Editing a minibinder against a ferrichrome transporter subunit

A tyrosine, the only one in the binding site, sat on a target strand between a helix and a strand of the binder. The target was the ATP-binding component of an ABC ferrichrome transporter from Tetragenococcus muriaticus. All structures here were modelled, and every effect on binding is a prediction, not a measurement.

Target sequence: MALAQDTEILLLDEPISFLDPAHQLEILYLLEEINRQGKTILMTIHDLNHAAQFSDYILGIKEGDLLLKGTPEEVFTRKHLSELFDIQPEVVLSEKHHKPMILSYDLARD

Starting binder: MLDRRFEELLNEFLEEVEKPKRPIVIMFSGDEGFFERFVEVFENRGPPVEDFSRFSDDDSSASFFDFLRSIKADLKRRRRN

In silico complex, binder last:
Amino acid sequence: MALAQDTEILLLDEPISFLDPAHQLEILYLLEEINRQGKTILMTIHDLNHAAQFSDYILGIKEGDLLLKGTPEEVFTRKHLSELFDIQPEVVLSEKHHKPMILSYDLARD
Amino acid sequence: MLDRRFEELLNEFLEEVEKPKRPIVIMFSGDEGFFERFVEVFENRGPPVEDFSRFSDDDSSASFFDFLRSIKADLKRRRRN
Repeated sequence: MALAQDTEILLLDEPISFLDPAHQLEILYLLEEINRQGKTILMTIHDLNHAAQFSDYILGIKEGDLLLKGTPEEVFTRKHLSELFDIQPEVVLSEKHHKPMILSYDLARD
Repeated sequence: MLDRRFEELLNEFLEEVEKPKRPIVIMFSGDEGFFERFVEVFENRGPPVEDFSRFSDDDSSASFFDFLRSIKADLKRRRRN
């Protein structure tokens, strides 16, 4: 594991998993500040709404292949999320952050 | 031998890093261990190791918070020079 030093890129594996919501946001806000001060961040997150809110770019992997890529606005559509996660999402635009947001979702049919 | 798909993914990521704004990039993967394998490709084929850090840990969050705060404090100190 590389130590944090004067590096330009930070690689984080599920940095907010298993935390309560307040701690998740604290970490994400710290990461935003770190990014604003000059670091590139690549991380994995399972929460779709956190991903939409906090990312500049998304790489969507399915079965080992890069299935889709883009900004959250480009990725968070019914079609793309259905292809990536086999769900039927209701996607809206967050008034607070002007980012896509999943209001609800269900399993895709068959 | 690593899959060419990981090399393609590395190139896609590096292309985004070249842009003027340093990005937050999120990877969605349902495959267990996929990110670890990608990091191995990154370490072997990507930028020199002194150009990146990683923290791959799902244990206690206290040390991870301290790690992040330490990075933030160091970056702030440098901006004031």

The 81-residue binder slotted its first strand between two target strands and paired its second with another, while three helices covered the surrounding hydrophobic surface. Edited residues below are the binder's, and their partners are the target's. Each trial was compared with the reference, the best design so far.

Trial 1, Val17 to Glu, Arg22 to His and Arg78 to Val, underperformed in silico. The arginines, in a loop and the third helix, lost their respective salt bridges to Glu8 and Asp6, and position 17 lost a faint contact with Thr40. Any of these could have contributed.

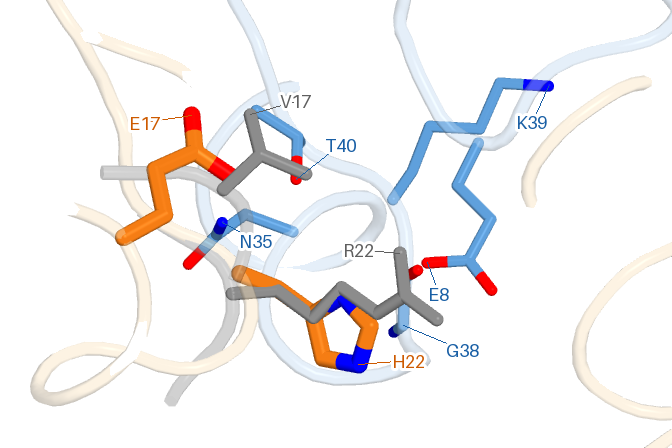
Arg22 to His and Val17 to Glu near target Glu8, Asn35 and Thr40, with old side chains gray, new ones orange and target residues blue. Here and below, any dashes link polar atoms that lie close in one sampled model; some don't hold up in repeat predictions, and the text doesn't count them.

Trial 2, Phe28 to His, Phe35 to Arg and Phe55 to Ala, was computed to be unfavorable. Phe28 had filled a pocket lined by Leu48, Phe76 and Phe85, and Phe35 had covered Leu11 and Leu42. Polar replacements plausibly suited these greasy surfaces poorly, but the model was too uncertain to show new contacts.

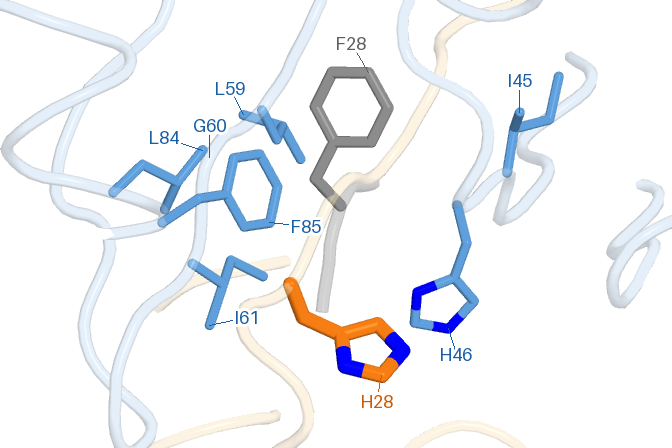
Phe28 to His near target Ile45, His46 and Phe85.

Trial 3 combined Phe13 to Leu, Ile26 to Leu and Phe65 to Gln, and underperformed in silico. All three original residues had made hydrophobic contacts, Phe65 with Ile27 and Leu30 on a target helix. The variant could not be placed reliably, leaving the cause open.

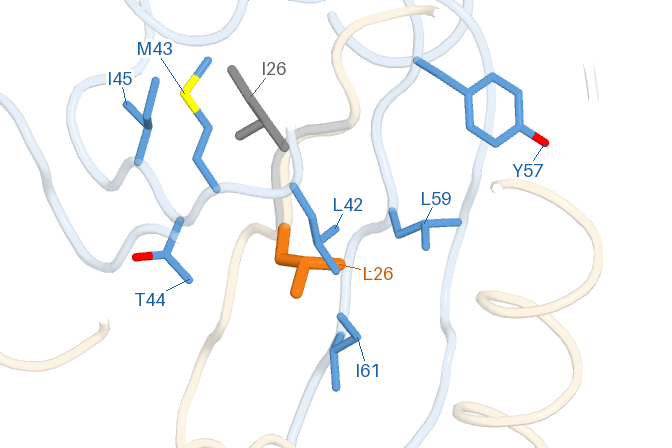
Ile26 to Leu near target Met43, Ile45 and Tyr57.

In trial 4, Glu50 to Arg, Arg54 to Met and Phe67 to Leu were computed to be about neutral, and the reference stayed. Positions 50 and 54 only grazed the target before and after, while position 67 let go of Leu10.

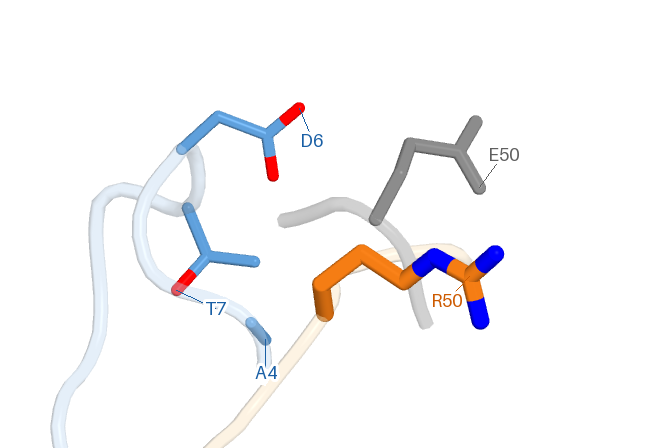
Glu50 to Arg near target Ala4, Asp6 and Thr7.

Trial 5, Pro23 to Lys, Ile26 to Val and Phe52 to Trp, outperformed the reference in silico and replaced it. In the first strand, Lys23 kept the backbone pairing with Ile41 and reached Asp56, while Val26 still touched Met43 and Ile45. In the second, Trp52 met Leu10 and Leu12 where Phe52 had met Ile9 and Leu11, suggesting a shifted register. That shift, or the backbone NH freed by removing proline, may have helped.

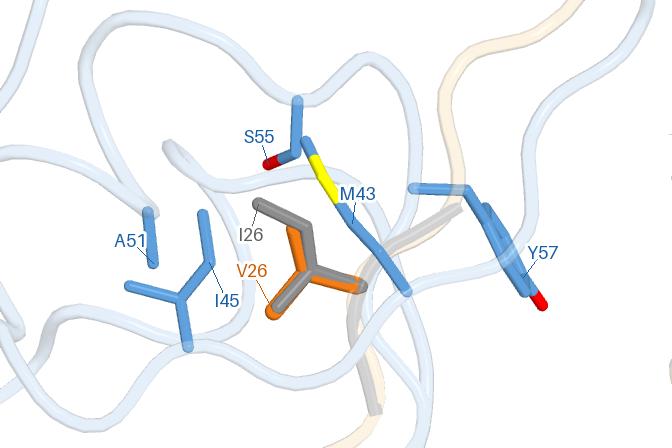
Ile26 to Val near target Met43, Ile45 and Ser55.

Trial 6 brought Arg5 to Met, Ile24 to Leu and Phe65 to Tyr, a set computed to be unfavorable. The salt bridge from position 5 to Asp65 vanished. Position 24 lost its side-chain contacts and switched backbone partners from Asp56 and Tyr57 to Ile41 and Met43. Beta-branched isoleucine may have held the strand in place better.

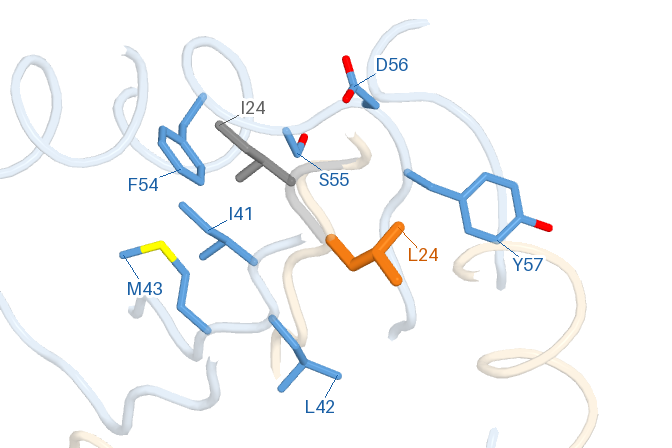
Ile24 to Leu near target Ile41, Met43 and Asp56.

With Asp51 to Glu, Phe64 to Met and Leu68 to Pro, trial 7 underperformed in silico. The binder shifted, and none of the new residues kept a stable contact. Leu68 had nestled among Ile27, Leu30, Leu31 and Ile34, and proline probably both vacated that patch and disrupted the third helix.

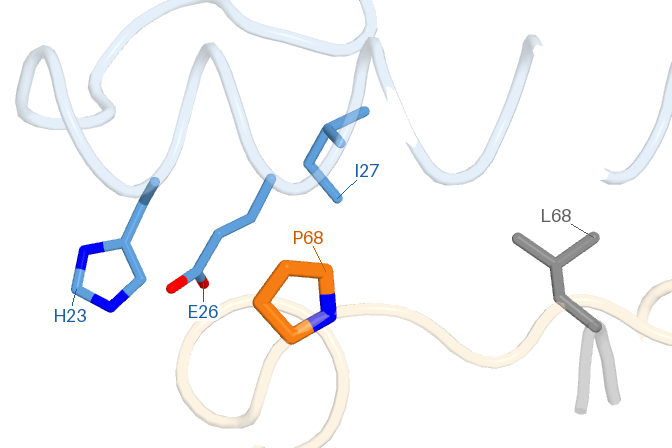
Leu68 to Pro near target His23, Glu26 and Ile27, with the old binder overlaid on the new pose.

Trial 8, Arg5 to Glu and Phe28 to Leu, was computed to be unfavorable. Glu5 put a negative charge beside Asp65 in place of a salt bridge, whereas Leu28 kept the pocket contacts except Ala51. Repulsion seemed the likelier cause.

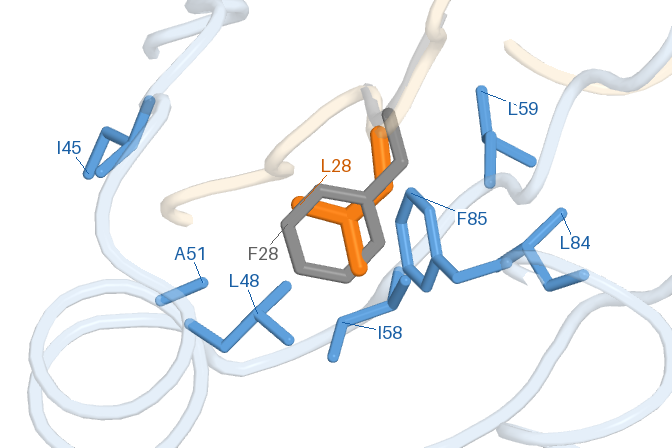
Phe28 to Leu near target Leu48, Ala51 and Phe85.

Trial 9, Pro47 to Ile and Asp51 to Ser, outperformed the reference in silico, and both edits were kept. Position 47 still only brushed Ile9, but Ser51 settled against Leu11, and binder Trp52 gained a backbone hydrogen bond to target Asp13. Removing a charge beside leucine may have eased strand pairing.

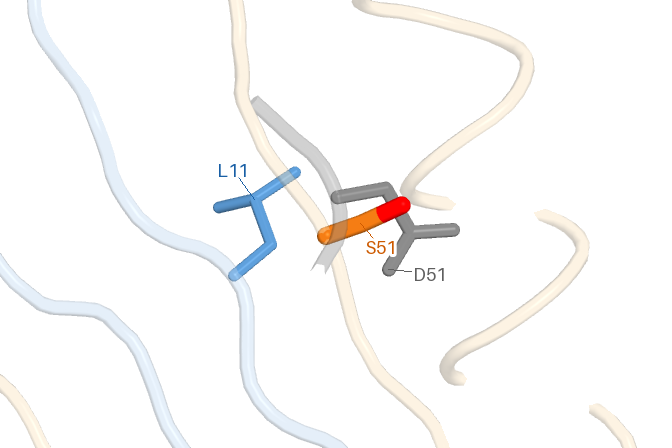
Asp51 to Ser beside target Leu11.

In trial 10, Pro48 to Glu and Phe64 to Ile roughly matched the reference in silico and were not adopted. Position 48 remained peripheral, and Ile64 held on to Pro15 and Ile27. It lost target Leu12, which binder Phe67 picked up, perhaps compensating.

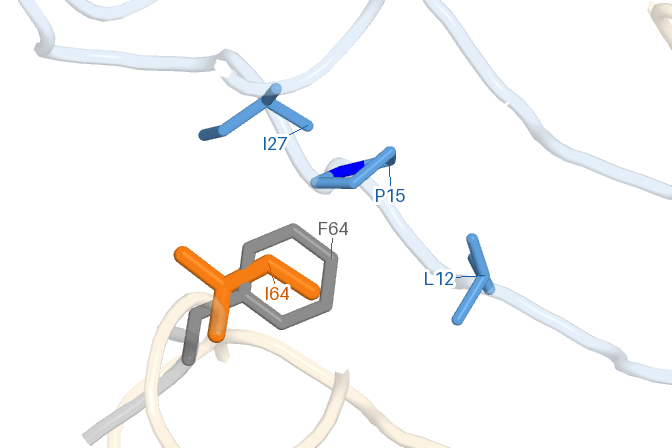
Phe64 to Ile near target Leu12, Pro15 and Ile27.

Trial 11, Glu16 to Ile, Arg22 to Gly and Phe64 to Ile, was computed to be favorable and became the reference. On the first helix, Ile16 kept the contact with Tyr57 and added Leu59, a surface suited to a nonpolar side chain. Gly22 traded contact with Gly38 for a backbone hydrogen bond to Asn35. Since Ile64 behaved as in the neutral trial 10, the gain probably came from the other edits.

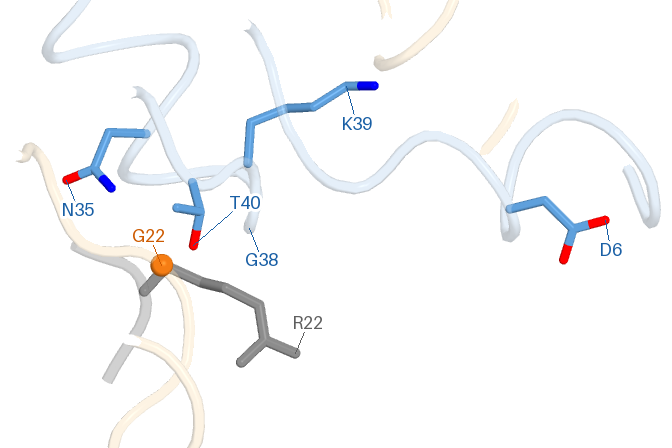
Arg22 to Gly near target Asn35, Gly38 and Lys39.

Phe28 to Leu and Glu50 to Asp, in trial 12, made little computed difference, so the reference stood. Leu28 lost Ala51 and Leu84 but stayed in the pocket. Asp50 preserved the strand pairing and formed a salt bridge with Lys39. Either leucine was tolerated or that bridge offset its cost.

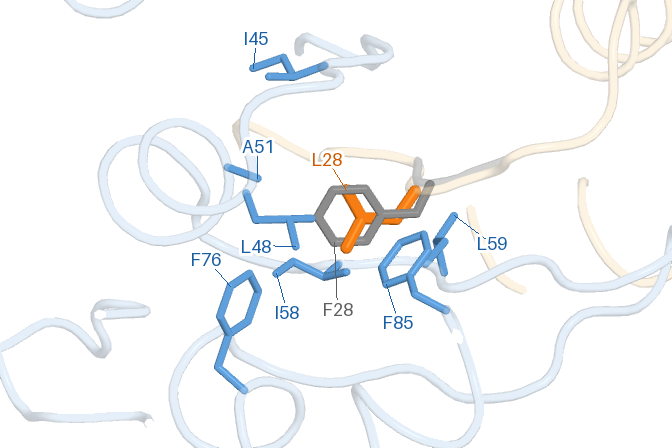
Phe28 to Leu near target Leu48, Ile58 and Phe76.

Trial 13, Phe35 to Glu, Phe38 to Leu and Pro48 to Ile, underperformed by a wide margin in silico. From the second helix, Phe35 had spanned Leu11 to Asp13 and Leu42 to Thr44. Glu35 gave up that coverage and placed a like charge near Asp13, while Leu38 scarcely reached Leu42. These losses apparently outweighed a new backbone bond from Ile48 to Ile9.

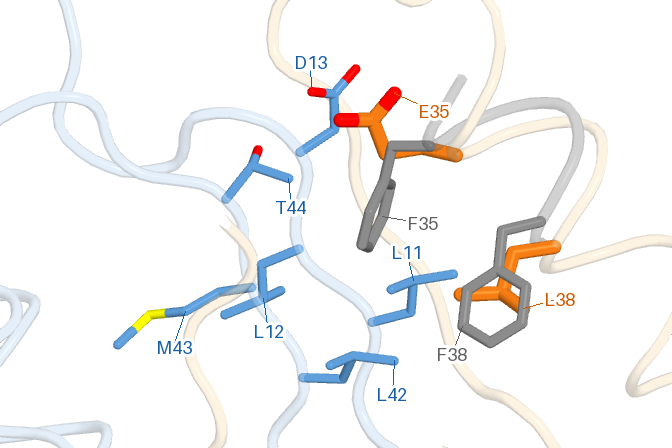
Phe35 to Glu and Phe38 to Leu near target Leu11, Asp13 and Leu42.

Trial 14 combined Phe35 to Val, Pro48 to Trp and Lys72 to Tyr, and was computed to be unfavorable. Val35 reached only Leu11 and Asp13, Trp48 made glancing contacts, and Tyr72 exchanged the salt bridge to Glu33 for contacts with Leu30 and Ile34. Valine may have been too small, though its effect was not isolated.

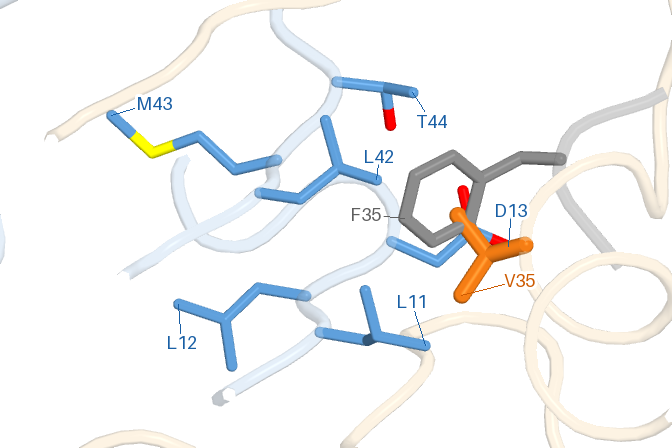
Phe35 to Val near target Leu11, Asp13 and Thr44.

In trial 15, Phe13 to Ile, Phe28 to Leu and Lys72 to Arg underperformed in silico. Arg72 kept the bridge to Glu33, and Leu28 sat as in trial 12. Ile13 gained Leu59 but lost Ile9 and Thr40, and binder Phe35 slipped off target Leu42 and Thr44, making position 13 the likeliest source of trouble.

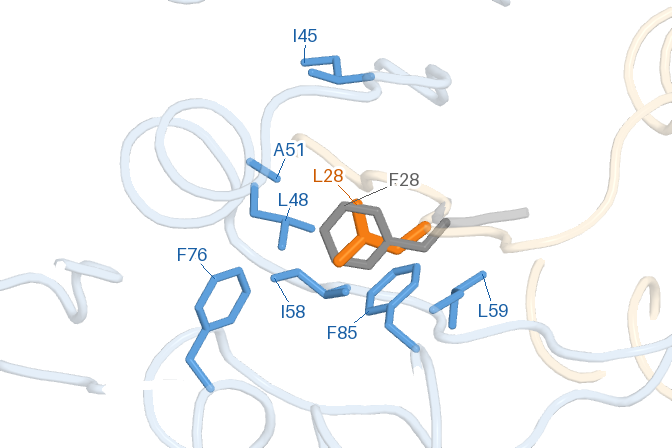
Phe28 to Leu near target Ala51, Phe76 and Phe85.

Trial 16, Phe13 to Trp, Ile16 to Trp and Phe28 to Leu, was computed to be strongly unfavorable. Leu28 retained most pocket contacts and Trp16 added Lys69, but Trp13, like Ile13, left Ile9 and Thr40 for Leu59. Binder Phe35 again lost target Leu42. Two bulky rings a turn apart may have unseated the first helix.

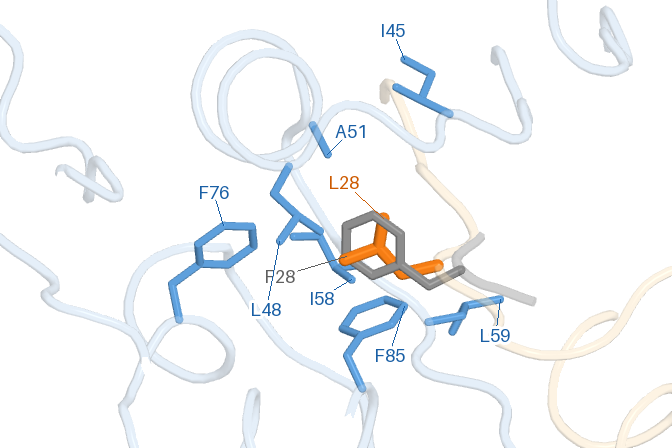
Phe28 to Leu near target Leu48, Ala51 and Ile58.

The best design was that of trial 11, which far outperformed the start in silico. It carried Glu16 to Ile, Arg22 to Gly, Pro23 to Lys, Ile26 to Val, Pro47 to Ile, Asp51 to Ser, Phe52 to Trp and Phe64 to Ile.

Final binder: MLDRRFEELLNEFLEIVEKPKGKIVVMFSGDEGFFERFVEVFENRGIPVESWSRFSDDDSSASIFDFLRSIKADLKRRRRN

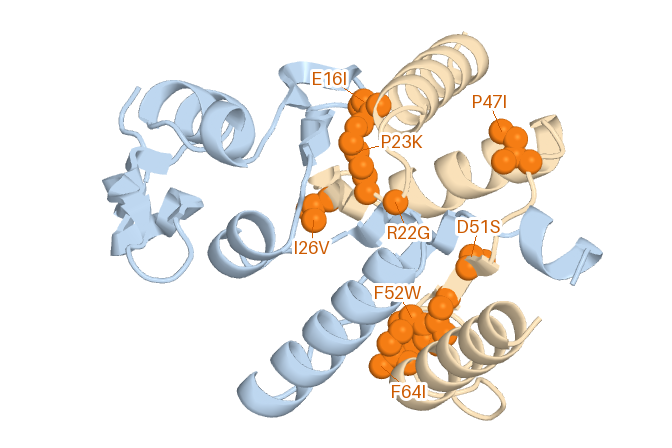
The final complex, with the target pale blue, the binder pale orange and side chains that differ from the start as orange spheres.

Overall, the predictions favored a binder that completed the target's sheet through positions 23 to 28 and 50 to 54, with beta-branched residues at 24 to 26 and a small neutral one at 51. Around that backbone they favored phenylalanine at 13 and 35, isoleucine at 16 against target Tyr57, and a large hydrophobic residue at 28, where leucine might suffice. Nonpolar residues at 64 and 68 and positive charges at 5 and 72, facing target Asp65 and Glu33, completed the interface. Because edits came in groups, each preference remained an inference. The changes to avoid appeared to be acids facing target Asp13 or Asp65, polar residues at 28 or 35, paired tryptophans at 13 and 16, and proline within the third helix.